# Changing a minibinder against an ArsR family regulator

The target is an ArsR family transcriptional regulator from an unclassified Microbacterium, or possibly one domain of it.

Target sequence: MSDLDSLRATAHPIRLRLLSLTTGAAMSAAEAARDLGVSQASASYHFRVLERAGLVRVVEVVKVRGGEAKRYRHESSAQPFDVDAPHERLPLEDRQLYVEALVDELRRRSALRIDGPALSTDAELWIAPELWRRVVHHIGQATTVLHAGAQRPRTPGTVPVSMTLSMFPLRKP

Starting binder sequence: MTAEELLAELRRELEKYGTPKQVKEYSELLEAAYRAFRRRGMSEEKVFAFLRDMANSAIALIR

The two are predicted to dock like this:
Amino acid sequence: MSDLDSLRATAHPIRLRLLSLTTGAAMSAAEAARDLGVSQASASYHFRVLERAGLVRVVEVVKVRGGEAKRYRHESSAQPFDVDAPHERLPLEDRQLYVEALVDELRRRSALRIDGPALSTDAELWIAPELWRRVVHHIGQATTVLHAGAQRPRTPGTVPVSMTLSMFPLRKP
Amino acid sequence: MTAEELLAELRRELEKYGTPKQVKEYSELLEAAYRAFRRRGMSEEKVFAFLRDMANSAIALIR
């Protein structure tokens, strides 16, 4: 699976929501469609796009009236990452589409914000490369724990939370 | 080695460098991380490696 395939597959608000929804539990297209308020055909299409990109996996097949339903799980965000892994140079147009999907989802979720533990920060900084690497690694570990701790939506004792994170080095002027 | 022994070892390492509040908060996070990864079926060997790396990363930022 290439970085470009993953970027293109995640450059859609519905697909971002499907990845979040299936982080804590496996879901069928029918289950996800009900949760998102979209058609089952739409959810099924988007799961297939994500599966082709390697971002979800069929982890269970269950019997339903008249056949079988696949249940999908997004697993990779809950797995250890390598901060030193090589990165492809990705086309600008594809990066912009992904950023637009992130902004759309952040806007939607910001309207749902309530009081509680929260973090808001924004920066464009000049940082020593070793410090930058350490910070990215540390924050990445925390986000991996957050994804690993996700449970099925509406599990008693849990609350819905929002996190949007995009950290990257910039081209020098 | 057991999870309890590892978590105790990591707490002792954190205590060398962190404030009592930092040690408490990081130790609790490490314990929660252990439970979360194990619930998802990650092998104990991989979880231990992740927890050691996580504690070392926290110490590097505290120092």

However plausible they look, all structures and binding effects here are computed, not measured.

## Step 1

Sort A to G at binder position 36 into one of three predicted bins: stronger binder, weaker binder or no change.

Prediction: Weaker binder. In the starting template, A36 on helix 2 rests against target A148. Glycine removes that methyl group and tends to loosen helices, and either effect may explain the result. The variant cannot be placed reliably on the target.

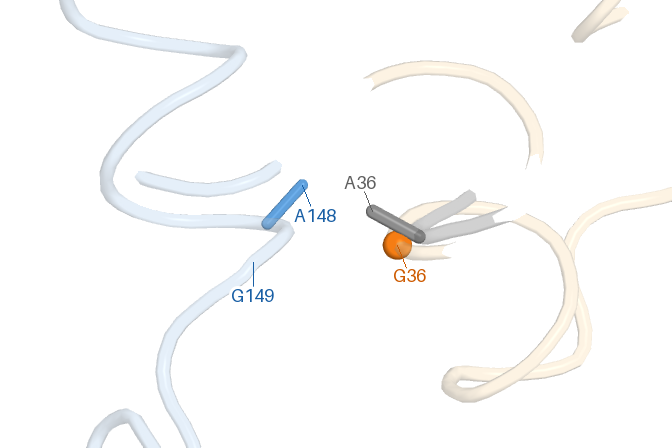
A to G at position 36 near target A148 and G149, with the old side chain gray, the new one orange and target residues blue. Only one of the repeated predictions is pictured each time, with dashes for its possible hydrogen bonds; the text counts only contacts that most of the models share.

## Step 2

True or false: A to V at position 36 with D to I at position 53 would boost predicted affinity.

Prediction: False; affinity falls sharply. D53, on helix 3, hydrogen-bonds to target H137 and Q141, which an isoleucine side chain cannot do. Valine may also crowd target A148. The variant's placement is uncertain, and neither change can be blamed individually.

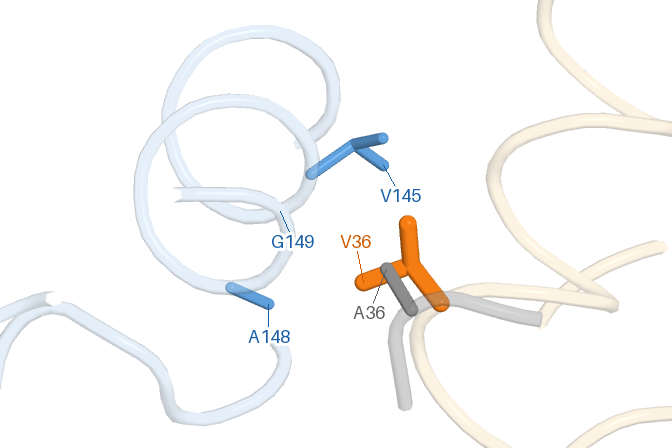
A to V at position 36, with target V145, A148 and G149.

## Step 3

Relative to the template, would R to L at position 40 with D to N at position 53 be expected to raise or lower binding?

Prediction: Lower it, most likely. R40, on helix 2, hydrogen-bonds to the backbone of target T23 and touches A78 and A148, despite lying near the similarly charged R73. Leucine keeps only A148. N53 preserves aspartate's hydrogen bonds but lacks its charge, and binder Y26 loses its bond to target H138. Any of these losses could matter.

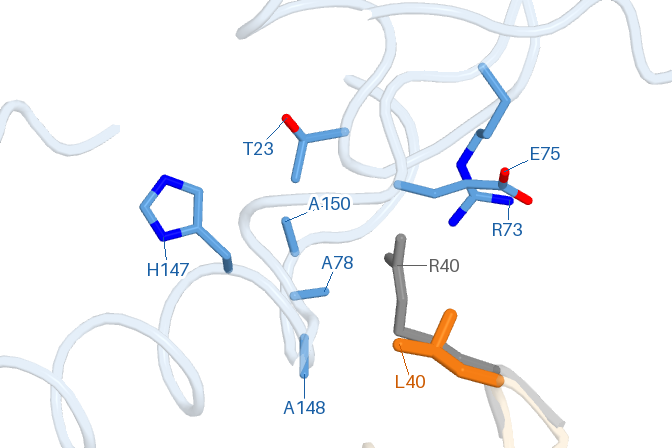
R to L at position 40, with target residues including T23, R73, A78 and A148.

## Step 4

Where does L to I at position 61 belong: predicted stronger, weaker or unchanged?

Prediction: Essentially unchanged. On helix 3, leucine touches target H138, while isoleucine also reaches R134 and V135. Binder S57 gains a hydrogen bond to target Q141. These additions bring no evident benefit, so the template keeps leucine.

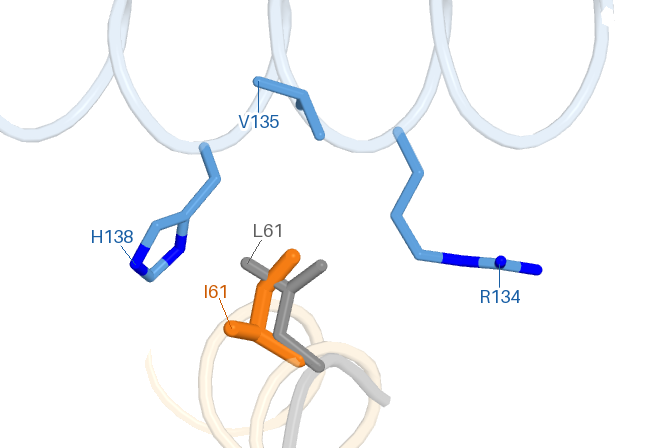
L to I at position 61, with target R134, V135 and H138.

## Step 5

True or false: A to E at position 36 with M to F at position 42 would raise predicted affinity.

Prediction: False; affinity goes down. M42, in a binder loop, leans on target P80. A rigid ring may fit there less easily, and glutamate brings bulk and charge beside target A148. Both explanations are tentative because no dependable binding arrangement emerges.

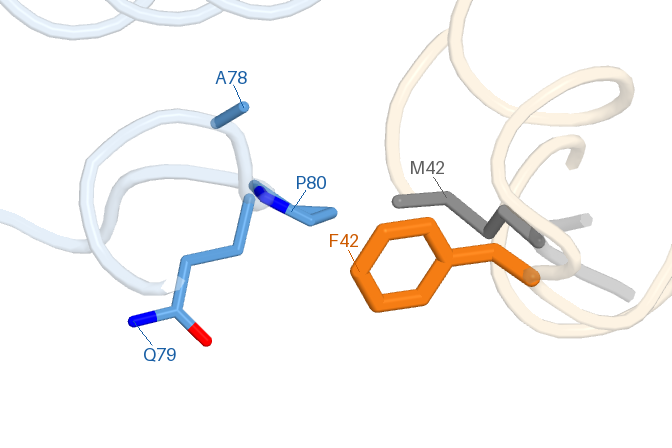
M to F at position 42, with target A78, Q79 and P80.

## Step 6

Would M to F at position 54 with A to F at position 60 be expected to raise or lower binding?

Prediction: Raise it, most likely. Both sit on helix 3. F54 keeps methionine's contacts with target Q141 and V145 and adds H138 and A142. F60 lies against target R134, where alanine had no lasting contact. The rings plausibly cover more of the target helix, although binder F37 loses touch with V145. The pair becomes the new template.

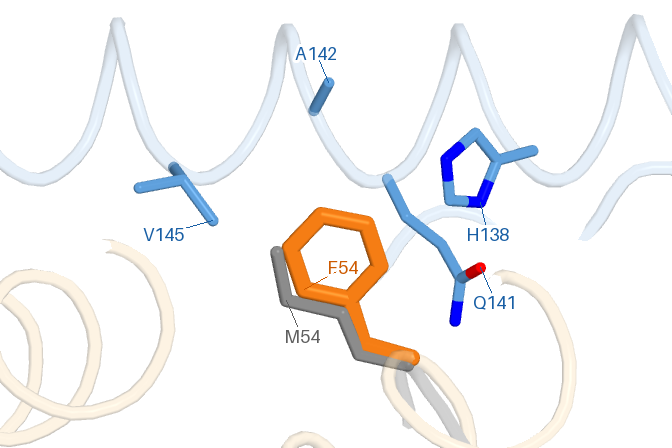
M to F at position 54, with target H138, Q141, A142 and V145.

## Step 7

Sort R to N at position 40 with F to Y at position 60: predicted stronger, weaker or unchanged?

Prediction: Weaker binder. N40 hydrogen-bonds to target R73 and the A148 backbone, but gives up arginine's bond to T23 and its packing against A78 and A148. Y60 still meets target R134, and binder F37 regains V145. As in step 3, arginine's reach may be worth more than relief from charge repulsion, though neither step isolates it.

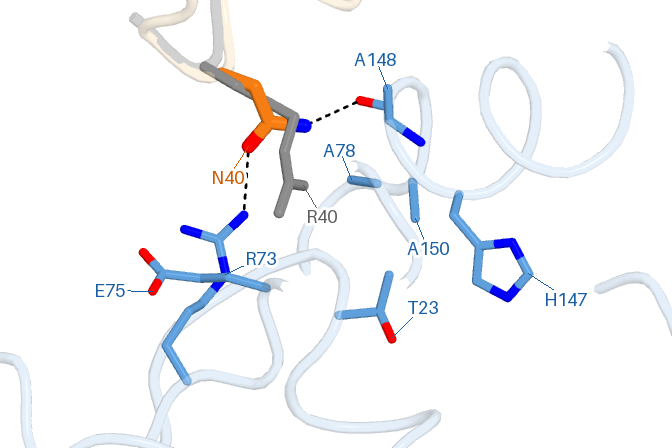
R to N at position 40, with target residues including T23, R73, A78 and A148.

## Step 8

True or false: E to N at position 25 would boost predicted affinity.

Prediction: True, affinity goes up. Neither residue at this helix 2 position touches the target consistently, and binder F54 even loses target V145, so the contacts do not explain the gain. N25 joins the template.

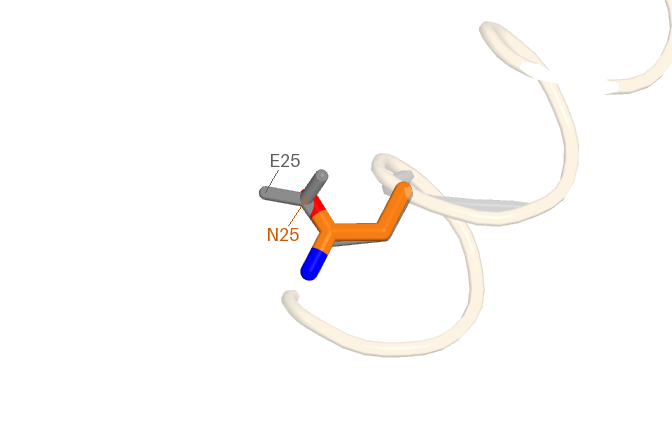
E to N at position 25, with no target residue close enough to draw.

## Step 9

Should Y to T at position 26 with D to Y at position 53 raise or lower predicted binding?

Prediction: Lower it, by a wide margin. Y26, on helix 2, both rests against and hydrogen-bonds to target H138, while the shorter threonine makes no stable contact. Y53 only grazes target H137, losing aspartate's hydrogen bonds. Binder F37 trades target T144 for V145, and binder S57 settles against H138, apparently too little to compensate.

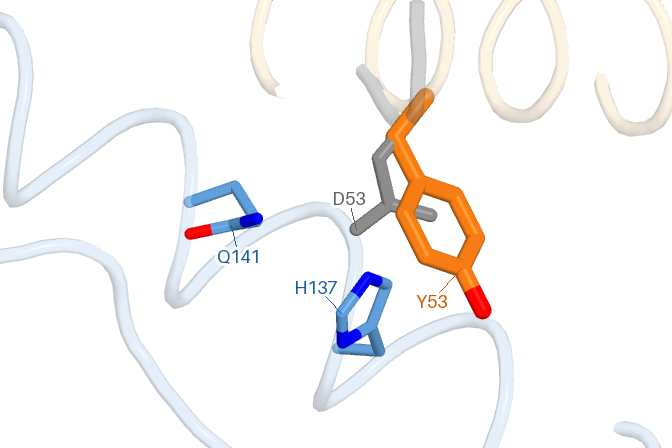
D to Y at position 53, with target H137 and Q141.

## Step 10

Choose a predicted bin for Y to F at position 26 with A to Y at position 58: stronger, weaker or unchanged.

Prediction: Stronger binder. F26 gives up the hydrogen bond to target H138 but keeps its ring there. On helix 3, Y58 presses against the same histidine, which alanine hardly reached. Binder F54 also recovers target V145. Surrounding H138 with aromatic rings may outweigh the lost bond. Both changes enter the template.

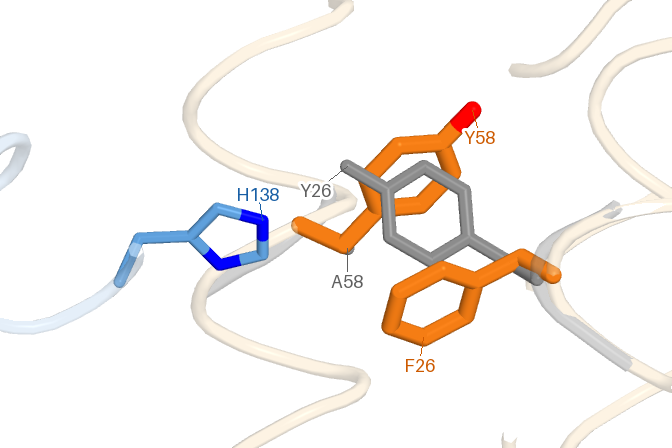
Y to F at position 26 and A to Y at position 58, with target H138.

## Step 11

True or false: A to N at position 36 with F to I at position 50 would improve predicted affinity.

Prediction: False; affinity drops steeply. F50, on helix 3, bridges target loop residue P80 and helix residues Q141, T144 and V145. Isoleucine retains only P80, and binder F37 loses T144. N36 touches target G149 as well as A148, which seems a poor exchange for that bridge.

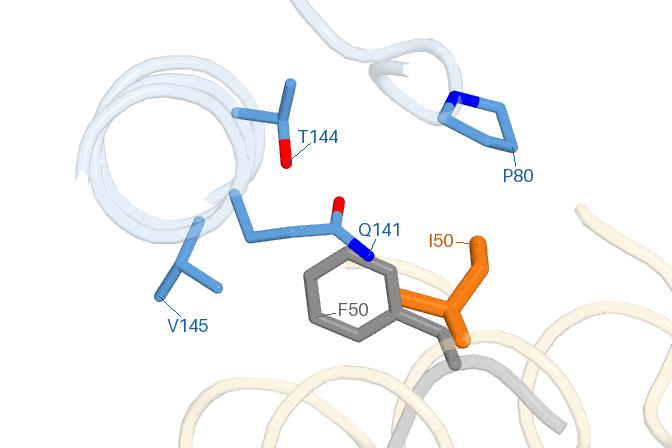
F to I at position 50, with target P80, Q141, T144 and V145.

## Step 12

Relative to the template, would A to Y at position 33 with S to Y at position 57 be expected to raise or lower binding?

Prediction: Lower it greatly. A33, on helix 2, sits against target V145, and S57, on helix 3, hydrogen-bonds to target H138. Such small residues may leave no room for tyrosines, but the variant has no trustworthy placement to confirm crowding.

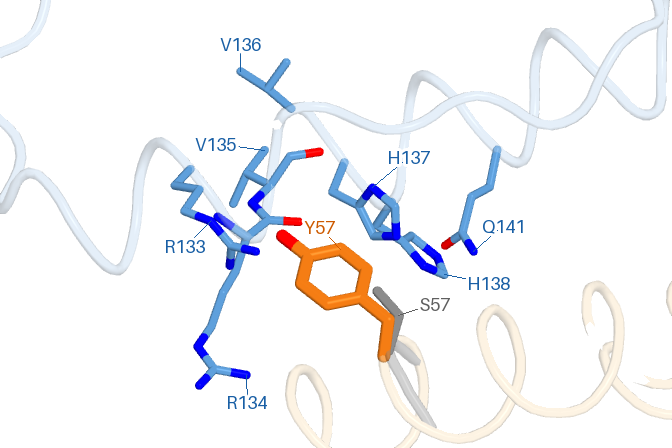
S to Y at position 57, laid onto the earlier design's pose, with target residues including R134, H137, H138 and Q141.

## Step 13

Sort F to I at position 50 with D to H at position 53: predicted stronger, weaker or unchanged?

Prediction: Much weaker binder. I50 again holds only target P80. H53 merely brushes target Q141, without aspartate's hydrogen bonds. Binder F37 and M42 also lose target T144 and P80, respectively, suggesting that the disruption spreads beyond the changed positions.

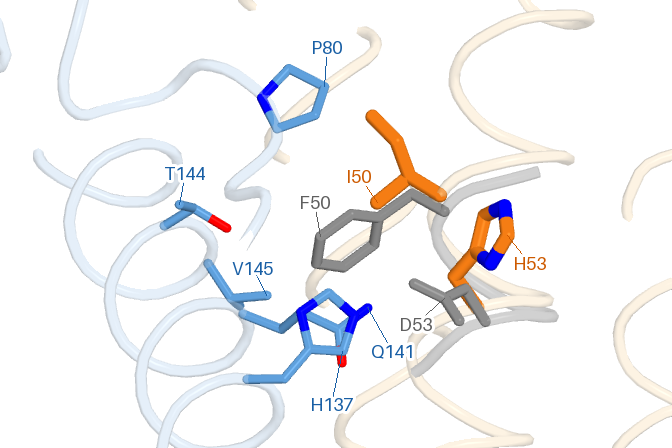
F to I at position 50 and D to H at position 53, with target P80, H137, Q141, T144 and V145.

## Step 14

True or false: A to T at position 33 with F to I at position 54 would boost predicted affinity.

Prediction: False; affinity falls a long way. T33 still touches target V145, but I54 keeps only Q141, giving up H138, A142 and V145. Binder F26 also leaves H138. Isoleucine probably cannot span what the ring covers, though threonine may share responsibility.

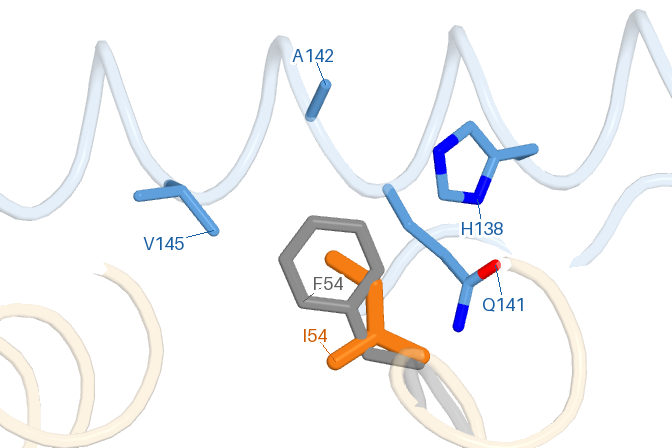
F to I at position 54, with target H138, Q141, A142 and V145.

## Step 15

Would R to T at position 39 with F to W at position 50 be expected to raise or lower binding?

Prediction: Lower it substantially. On helix 2, R39 only skims target Q151, and threonine makes no lasting contact. W50 keeps target P80, Q141 and V145 but loses T144, while binder F54 loses V145. The larger ring may fit poorly, although these modest shifts do not fully explain the drop.

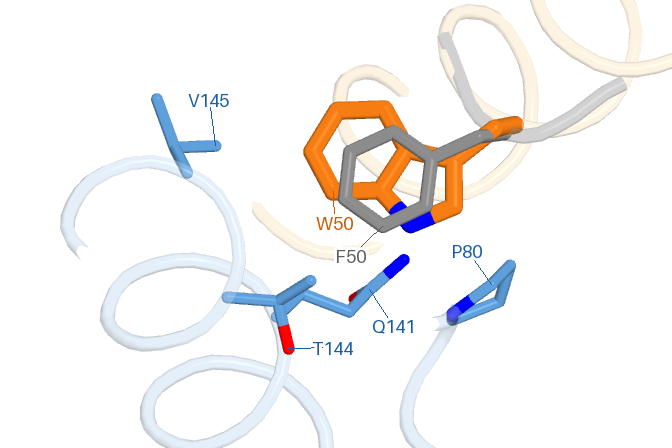
F to W at position 50, with target P80, Q141, T144 and V145.

## Step 16

Which predicted bin fits A to V at position 33 with K to Y at position 46: stronger, weaker or unchanged?

Prediction: Much weaker binder. K46, on helix 3, hydrogen-bonds to target Q79 and lies along P80. Tyrosine keeps only P80. V33 still meets target V145, but binder A36, F37 and M42 lose A148, T144 and P80, respectively. Branched valine may wedge helix 2 away, and the missing hydrogen bond could also contribute.

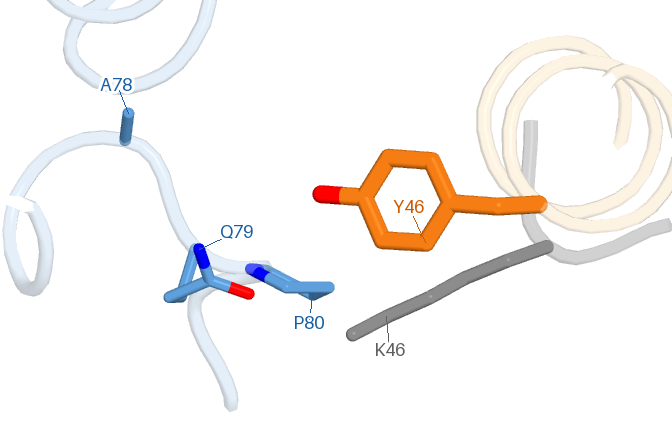
K to Y at position 46, with target A78, Q79 and P80.

## Step 17

True or false: F to S at position 37 with F to K at position 50 would raise predicted affinity.

Prediction: False; affinity plunges. F37, on helix 2, covers target T144, V145 and A148 beside F50. Replacing both rings with polar residues, one of them charged, probably dismantles this hydrophobic patch. Where the variant would sit remains uncertain.

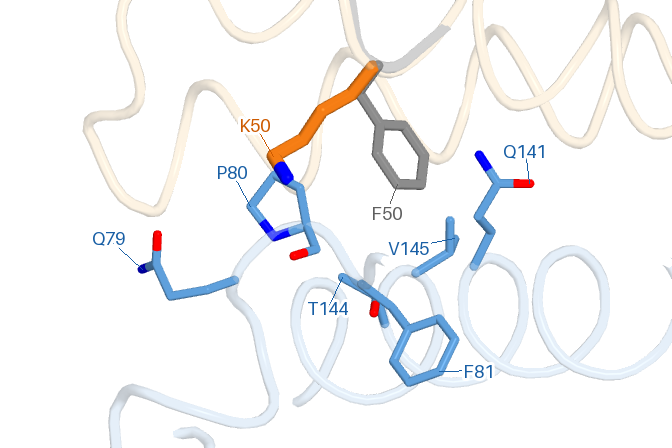
F to K at position 50, laid onto the earlier design's pose, with target residues including P80, Q141, T144 and V145.

## The best design

The template from step 10 is the best overall, with a confidently modelled interface and far better predicted binding than the start. It carries E to N at position 25, Y to F at 26, M to F at 54, A to Y at 58 and A to F at 60.

Final binder sequence: MTAEELLAELRRELEKYGTPKQVKNFSELLEAAYRAFRRRGMSEEKVFAFLRDFANSYIFLIR

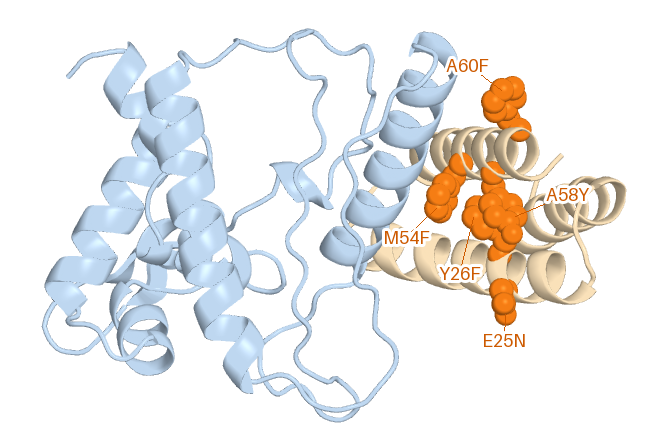
The final complex, with the target pale blue, the binder pale orange and side chains that differ from the start as orange spheres.

## What this target wants

The predictions favor aromatic coverage of the target helix from R134 to A148. Binder F37, F50 and F54 gather around target V145, with F50 also reaching P80. Binder F26, Y58 and L61 flank target H138, and F60 meets R134. Isoleucine serves about as well at 61.

They also favor particular polar partners: binder D53 for target H137 and Q141, S57 for H138, K46 for Q79, and R40 for the T23 backbone. Flexible M42 suits the target's loop at P80, and alanine suits binder positions 33 and 36. N25 helps for reasons the contacts leave open.

The predictions discourage glycine at 36, added bulk at 33, 36 or 57, shorter residues at 40, and replacing D53 or the phenylalanines at 37, 50 and 54. Most of these preferences come from paired changes, so the share belonging to each position remains an inference.